Student: The target is profilin-1 from Caenorhabditis elegans: MSGWNAYIDTMTAAAPSIKRCAIVGAADGSVWARTEADNVFKASEEELKTFVALFNDVTQVPAKGADIEGVHYVVPRTEESLIFGKKENTGFFAVKTKSAVLIAVYEGPNEVAAQVRKAVESMQTYLNNAGY

The starting binder is a nanobody: QVQLQESGGGLVQPGGSLRLSCAASGFTFDDYYMYWVRQAPEKGLEWVSTISSSGSYTYYKDSVKGRFTVSRDNAKNTLYLQMNSLKPEDAAQYYCAADIYESGYYDYRGQGTQVTVSS

In silico complex, binder last:
């Protein structure tokens, strides 16, 4: 668990507009690492279990959207290993690796969103190549 | 330069129909997902519908599913929204939008077309 905090630091350094993020187990949503202190990622265990299960069939997600930290987001489309959501000037990007789901919550304009997506997808690639 | 121009709005009675069009230029239209979004007075921008670059996949907000149909004609660089069984809550300024930076957001949108639904 504590070794996973380095990956949280890497993602937040790559995209400083990330307000909160977490790495959770793909099977059960268990938290492996998250932002803490003033930027605590505050999703419940039940919410995370429901959220990671969305990756079992991403094509069904846009109809209903997704909830993270008690916030309901519109999901306008998905990709095989990517779910992203929008609510006003905020959003999230979530990507699935072999074993984990990476979740980043951010605020800002479209250029910020592009940087956040790049940061989480770069970590996704790294973790997949490392066997996770 | 990227340009999107919506048309086809107007005043209809509840239960009526409208067909919106969006003429696109300044980018390779058939490479990108296209979106319909709307904004009612004093409210935020609300996602309505998404269509994949080829038109093979369509997505709808639950409240419009079964009533609205998104389509595109890539040969004419045009996006459409067929709106049937219109309700007062559908009244809004409608915009087509593109995600050209592939950020997952609506990077560009036109000036919009007004849809008004009144009894």
């Amino acid at each position: 668990m504590s070794g996973w905090n380095a990956y949280i630091d890497t993602m937040t350094a790559a995209a400083p507009s990330i307000k909160r993020c977490a790495i959770v187990g793909a099977a059960d949503g268990s938290v492996w690492a998250r932002t803490e202190a003033d930027n605590v990622f505050k999703a419940s265990e039940e919410e995370l279990k429901t959220f990671v299960a969305l990756f079992n069939d991403v094509t069904q997600v846009p109809a209903k959207g997704a909830d993270i930290e008690g916030v309901h987001y519109v999901v306008p489309r998905t990709e095989e290993s990517l779910i992203f959501g929008k609510k006003e000037n905020t959003g999230f990007f979530a990507v699935k690796t072999k074993s984990a789901v990476l979740i980043a919550v951010y605020e800002g304009p479209n250029e910020v969103a592009a940087q956040v997506r790049k940061a989480v997808e770069s970590m996704q690639t790294y973790l997949n190549n490392a066997g996770y | 330069q990227v340009q999107l121009q919506e048309s086809g709005g107007g005043l209809v009675q509840p239960g009526g129909s409208l067909r919106l069009s969006c003429a696109a230029s300044g980018f390779t239209f058939d490479d990108y997902y296209m979106y319909w979004v709307r904004q009612a007075p004093e409210k935020g921008l609300e996602w309505v519908s998404t269509i994949s670059s080829s038109g093979s996949y369509t997505y709808y907000k639950d409240s419009v599913k079964g009533r609205f149909t998104v389509s595109r004609d890539n040969a004419k660089n045009t996006l459409y929204l067929q709106m049937n069984s219109l309700k007062p809550e559908d009244a809004a300024q409608y915009y087509c939008a593109a995600d050209i930076y592939e950020s997952g957001y609506y990077d560009y949108r036109g000036q919009g077309t007004q849809v008004t639904v009144s009894s």

Tutor: All structures and binding outcomes here are computed predictions, untested by experiment.

Student: Numbering each chain sequentially, what happens to affinity with the binder mutations E to W at position 102, Y to F at 105 and Y to P at 106, all in CDR3?

Tutor: Predicted affinity stays equally poor. Neither the start nor this mutant docks convincingly, so no contacts can be assigned.

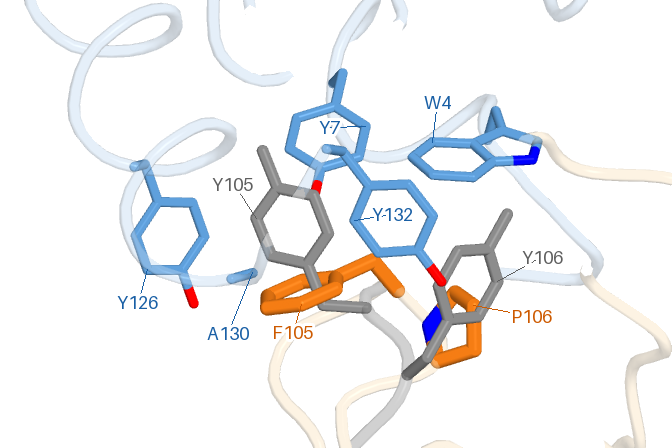
Y to F at 105 and Y to P at 106 near target W4, Y7 and Y126, with the old binder overlaid on the new pose (old side chains gray, new orange, target blue). In every panel, a dashed line is a polar contact in that particular model; the text goes by what most predictions agree on, which may be fewer bonds.

Student: Up, down, or flat: binding after Y to E at position 33, in CDR1, and Y to P at 106?

Tutor: Flat, as modelled. There is still no reliable pose.

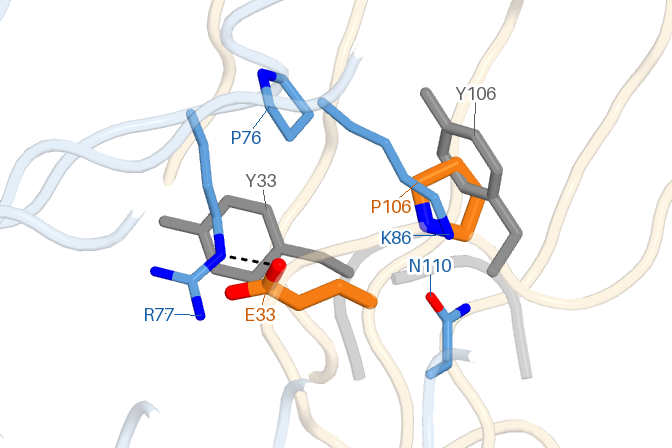
Y to E at 33 and Y to P at 106, with target P76, R77, K86 and N110.

Student: Do Y to F at position 105 and Y to T at 106 hurt or help?

Tutor: Neither, in the prediction. Placement remains uncertain, and the start remains the parent sequence.

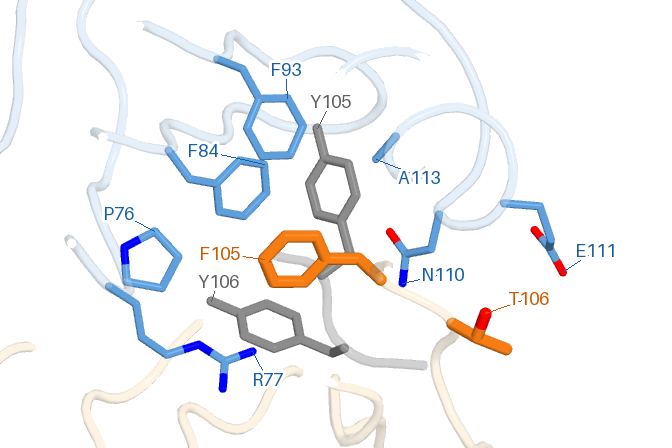
Y to F at 105 and Y to T at 106, with target P76, F84, F93 and N110.

Student: What happens to affinity with Y to F at position 105 alone?

Tutor: Predicted affinity rises sharply, making this the parent sequence. F105 rests against target P76, F84, G85, K86, F93 and A113, a largely nonpolar patch that may disfavor tyrosine's hydroxyl. The accompanying mutations apparently masked this benefit earlier.

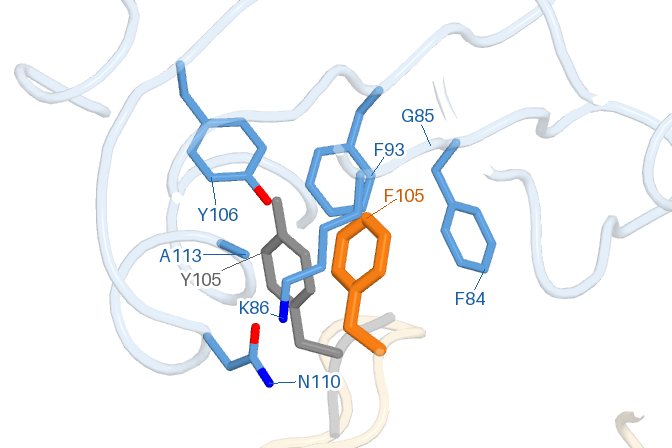
Y to F at 105, with target F84, K86, F93 and A113.

Student: Binder I100 has no stable contact, while Y106 makes a backbone hydrogen bond to target N110. Up, down, or flat after I to R at position 100 and Y to P at 106?

Tutor: Predicted binding is down. Neither new residue holds a contact, and the binder shifts, separating its Y33 and Y35 from target R77. Either mutation could be responsible.

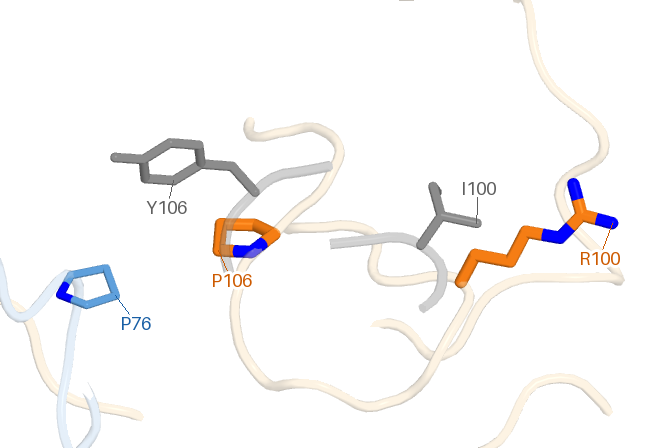
I to R at 100 and Y to P at 106, with target P76.

Student: In CDR2, T50 hydrogen-bonds to the backbone of target P76 and touches R77. Does T to V at position 50, with Y to P at 106, hurt or help?

Tutor: It hurts predicted binding badly. V50 still touches target R77 and P106 keeps the backbone bond, but the pose moves and binder Y35 and W47 lose contacts. Valine lacks the hydroxyl for bonding to P76, which may contribute.

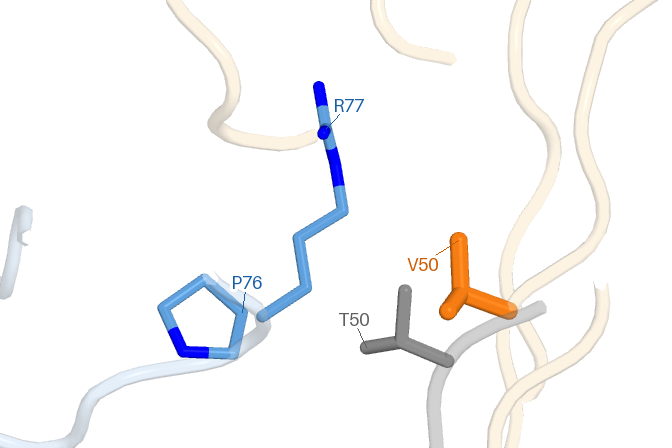
T to V at 50, with target P76 and R77.

Student: Binder Y101 touches target E111, and S103 touches A113 and A114. What happens with Y to L at position 101 and S to V at 103?

Tutor: Predicted affinity falls. Both new residues add contact with target N110, and V103 reaches F93, but the binder's framework D62 loses its bonds to target A63 and K64. That loss may outweigh the local packing.

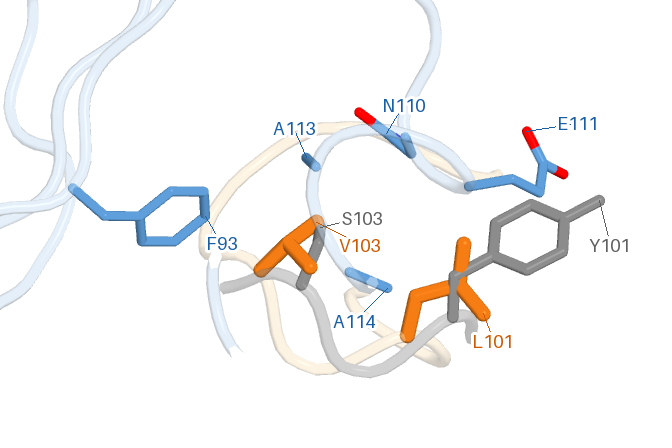
Y to L at 101 and S to V at 103, with target F93, N110 and E111.

Student: Binder D99 only grazes target R77, and F105 occupies the nonpolar patch. Up, down, or flat after D to E at position 99 and F to W at 105?

Tutor: Up, by prediction, and this becomes the parent sequence. E99 forms a salt bridge with target R77, while W105 lies against P76 and K86. Glutamate's longer reach plausibly helps, though the two effects cannot be separated.

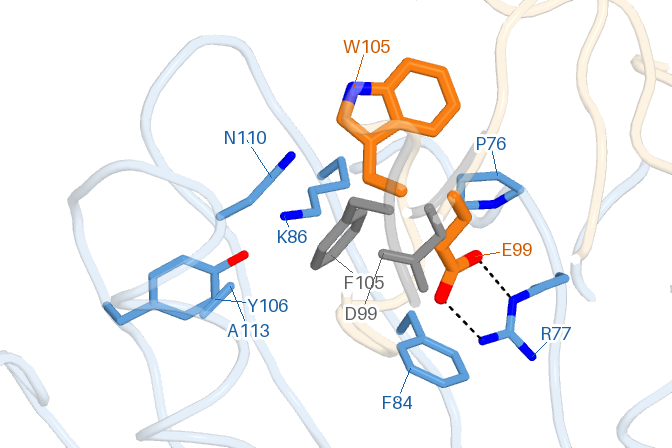
D to E at 99 and F to W at 105, with target P76, R77 and K86.

Student: Binder E102 has a backbone hydrogen bond to target R117. Does E to D at position 102 hurt or help?

Tutor: Neither, as computed. D102 keeps that bond and adds a salt bridge to target R77 without evident benefit, so the parent sequence stays.

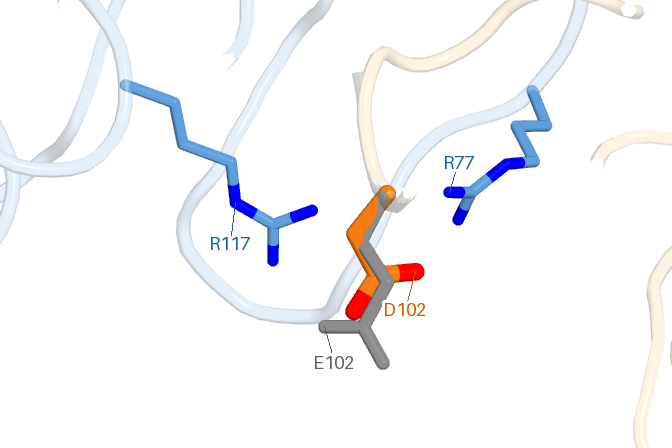
E to D at 102, with target R77 and R117.

Student: Binder Y101 now just brushes target E111. What happens with Y to Q at position 101?

Tutor: Expected affinity falls. Q101 only skims target N110, E111 and A114, and binder D107 loses its hydrogen bond to N110, a possible cause.

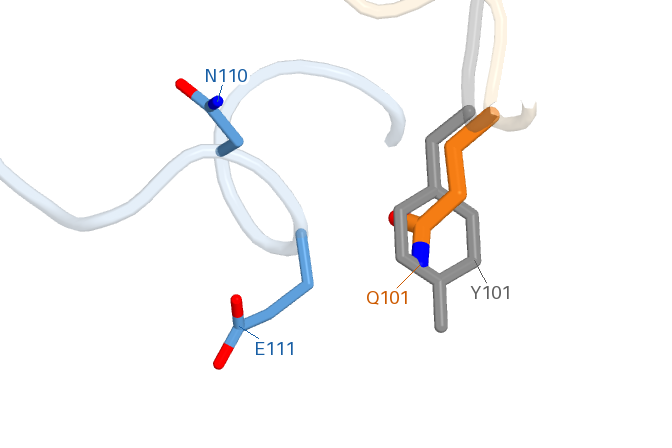
Y to Q at 101, with target N110 and E111.

Student: Binder Y33 touches target R77, while S103 and Y106 contact target N110. Up, down, or flat after Y to W at position 33, S to I at 103 and Y to P at 106?

Tutor: Modelled binding is up, and all three enter the parent sequence. W33 stays against target R77, P106 has no lasting contact, and I103 covers target F93, N110, A113 and A114. Filling that mostly nonpolar surface may explain the gain, though no mutation is isolated.

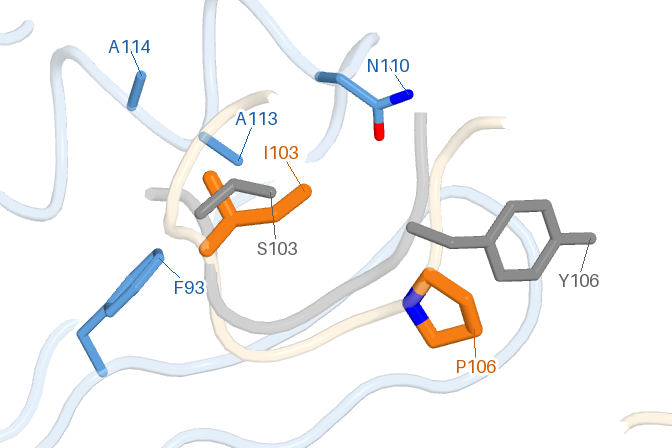
S to I at 103 and Y to P at 106, with target F93, N110, A113 and A114.

Student: Binder Y35 leans on target P76 and hydrogen-bonds to R77. Does Y to W at position 35 hurt or help?

Tutor: It hurts greatly in the prediction. W35 keeps the P76 contact but loses the hydrogen bond. Binder W47 also leaves target P62 and V74, and binder T50 loses its bond to P76, suggesting that the larger ring disturbs its neighbors.

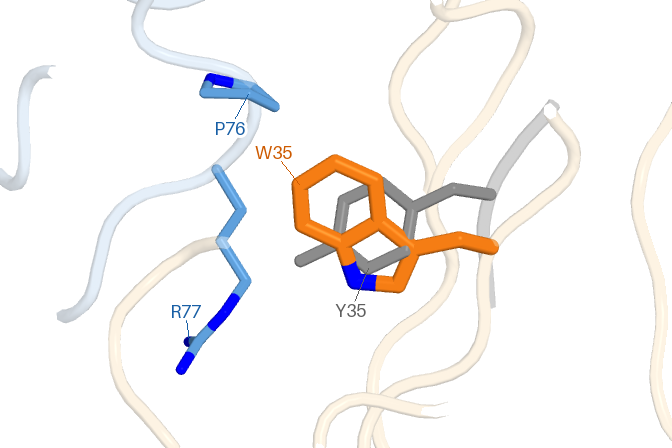
Y to W at 35, with target P76 and R77.

Student: Binder E99 pairs with target R77, I103 covers the F93 surface, and W105 touches target V74, P76 and K86. What happens with E to D at position 99, I to S at 103 and W to L at 105?

Tutor: Predicted affinity falls steeply. D99 keeps the salt bridge, but S103 loses target F93 and N110, and L105 touches F84 and K86, leaving V74 and P76. Reduced packing by smaller side chains is a likely reason.

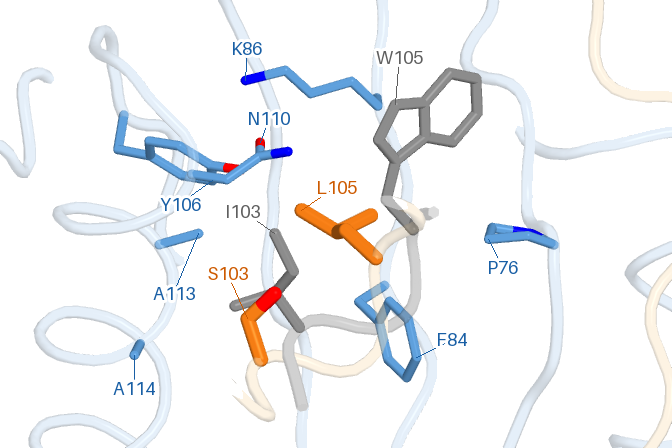
I to S at 103 and W to L at 105, with target P76, F84, K86 and A113.

Student: Binder Y101 now touches target N110 and E111, hydrogen-bonding to the latter. Up, down, or flat after Y to H at position 101?

Tutor: Flat, as predicted, so tyrosine stays. H101 makes no persistent contact, suggesting those interactions contribute little.

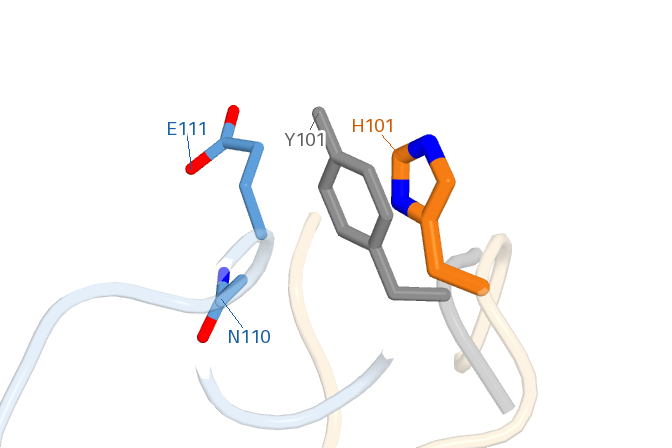
Y to H at 101, with target N110 and E111.

Student: Binder S52 has no stable contact, E102 bonds to target R117, and I103 covers the F93 surface. Do S to D at position 52, E to D at 102 and I to V at 103 hurt or help?

Tutor: They help predicted binding slightly and join the parent sequence. D52 has no regular partner, and V103 keeps isoleucine's contacts. D102 forms salt bridges with target R77 and R117, a possible gain tempered by the like charge of target E79 nearby.

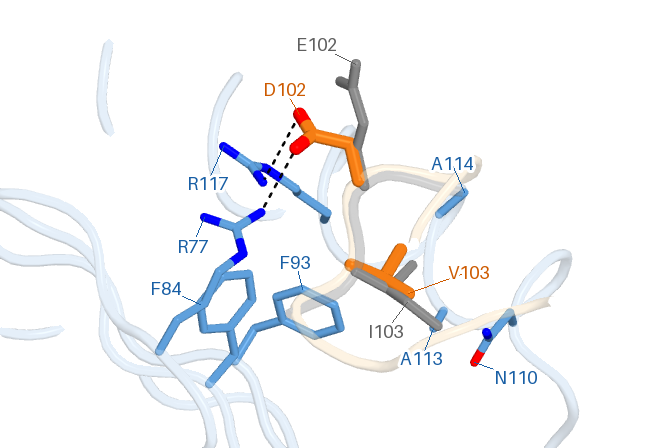
E to D at 102 and I to V at 103, with target R77, F93 and R117.

Student: Binder W105 touches target V74, P76 and K86, with a backbone bond to N110. What happens with W to R at position 105?

Tutor: Predicted affinity collapses, and no credible pose remains. A positive charge probably suits this nonpolar patch poorly, especially beside target K86.

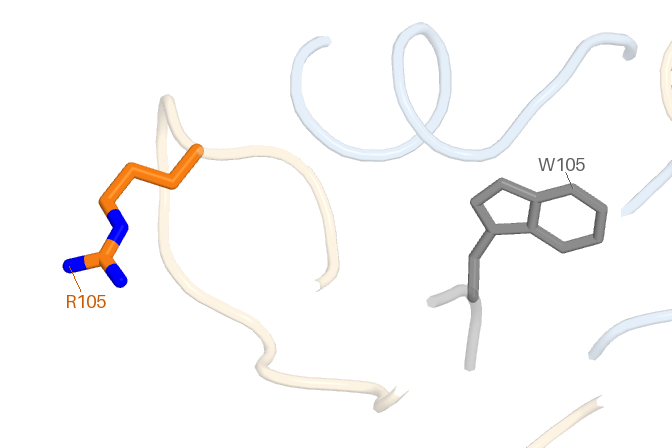
W to R at 105, with the old binder overlaid on the new pose.

Student: Binder I100 still lacks a stable contact. Up, down, or flat after I to E at position 100?

Tutor: Flat in the model, so isoleucine stays. E100 finds no partner either, which probably explains the tolerance.

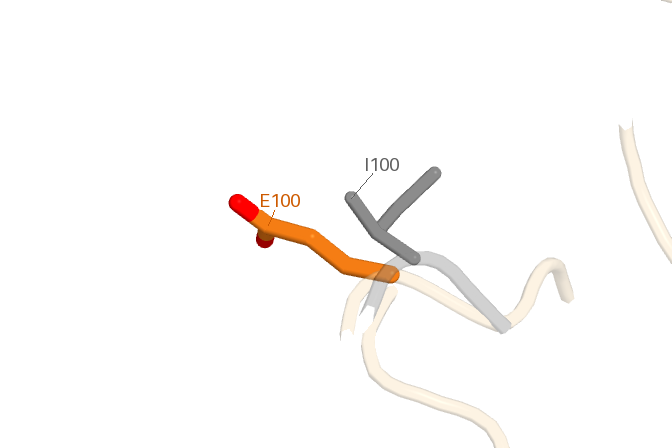
I to E at binder position 100.

Student: Binder Y101 retains its packing and its bond to target E111. Does Y to H at position 101 hurt or help this parent sequence?

Tutor: Neither, by prediction. H101 touches target N110 and E111 without the hydrogen bond, which again looks dispensable.

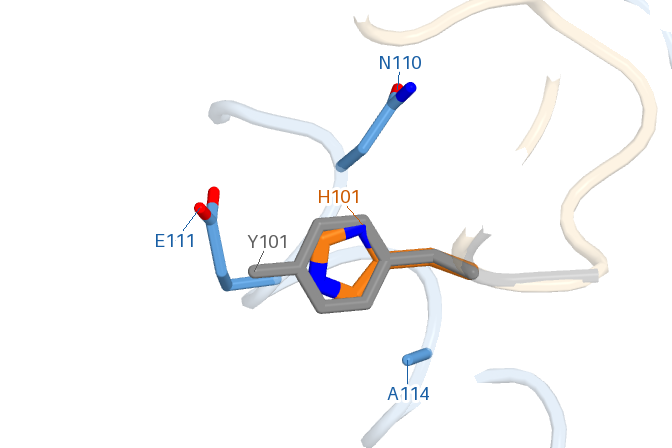
Y to H at 101, with target N110, E111 and A114.

Student: Which design is best overall?

Tutor: The current parent sequence, carrying W33, D52, E99, D102, V103, W105 and P106, is predicted to bind far better than the start: QVQLQESGGGLVQPGGSLRLSCAASGFTFDDYWMYWVRQAPEKGLEWVSTIDSSGSYTYYKDSVKGRFTVSRDNAKNTLYLQMNSLKPEDAAQYYCAAEIYDVGWPDYRGQGTQVTVSS

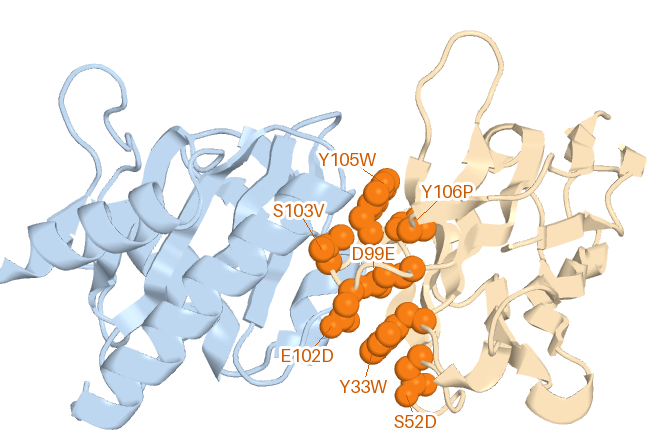
The final complex, with the target pale blue, the binder pale orange and mutated side chains as orange spheres.

Student: What does this target want from a binder?

Tutor: The predictions favor F or W at binder position 105, against target P76 and K86. They also favor I or V at 103, against target F93, A113 and A114, and acidic residues at 99 and 102, facing target R77 and, for 102, R117, although those gains come from combined mutations.

Binder W33, Y35, W47, T50 and Y59 surround target P76 and R77, binder D62 pairs with target K64, and binder P106 and D107 hydrogen-bond to target N110. Position 100 tolerates glutamate, and 101 accepts tyrosine or histidine.

The predictions disfavor arginine or tyrosine at 105, tryptophan at 35, glutamine at 101, threonine at 106 alongside F105 and, less certainly, losing the hydroxyl at 50.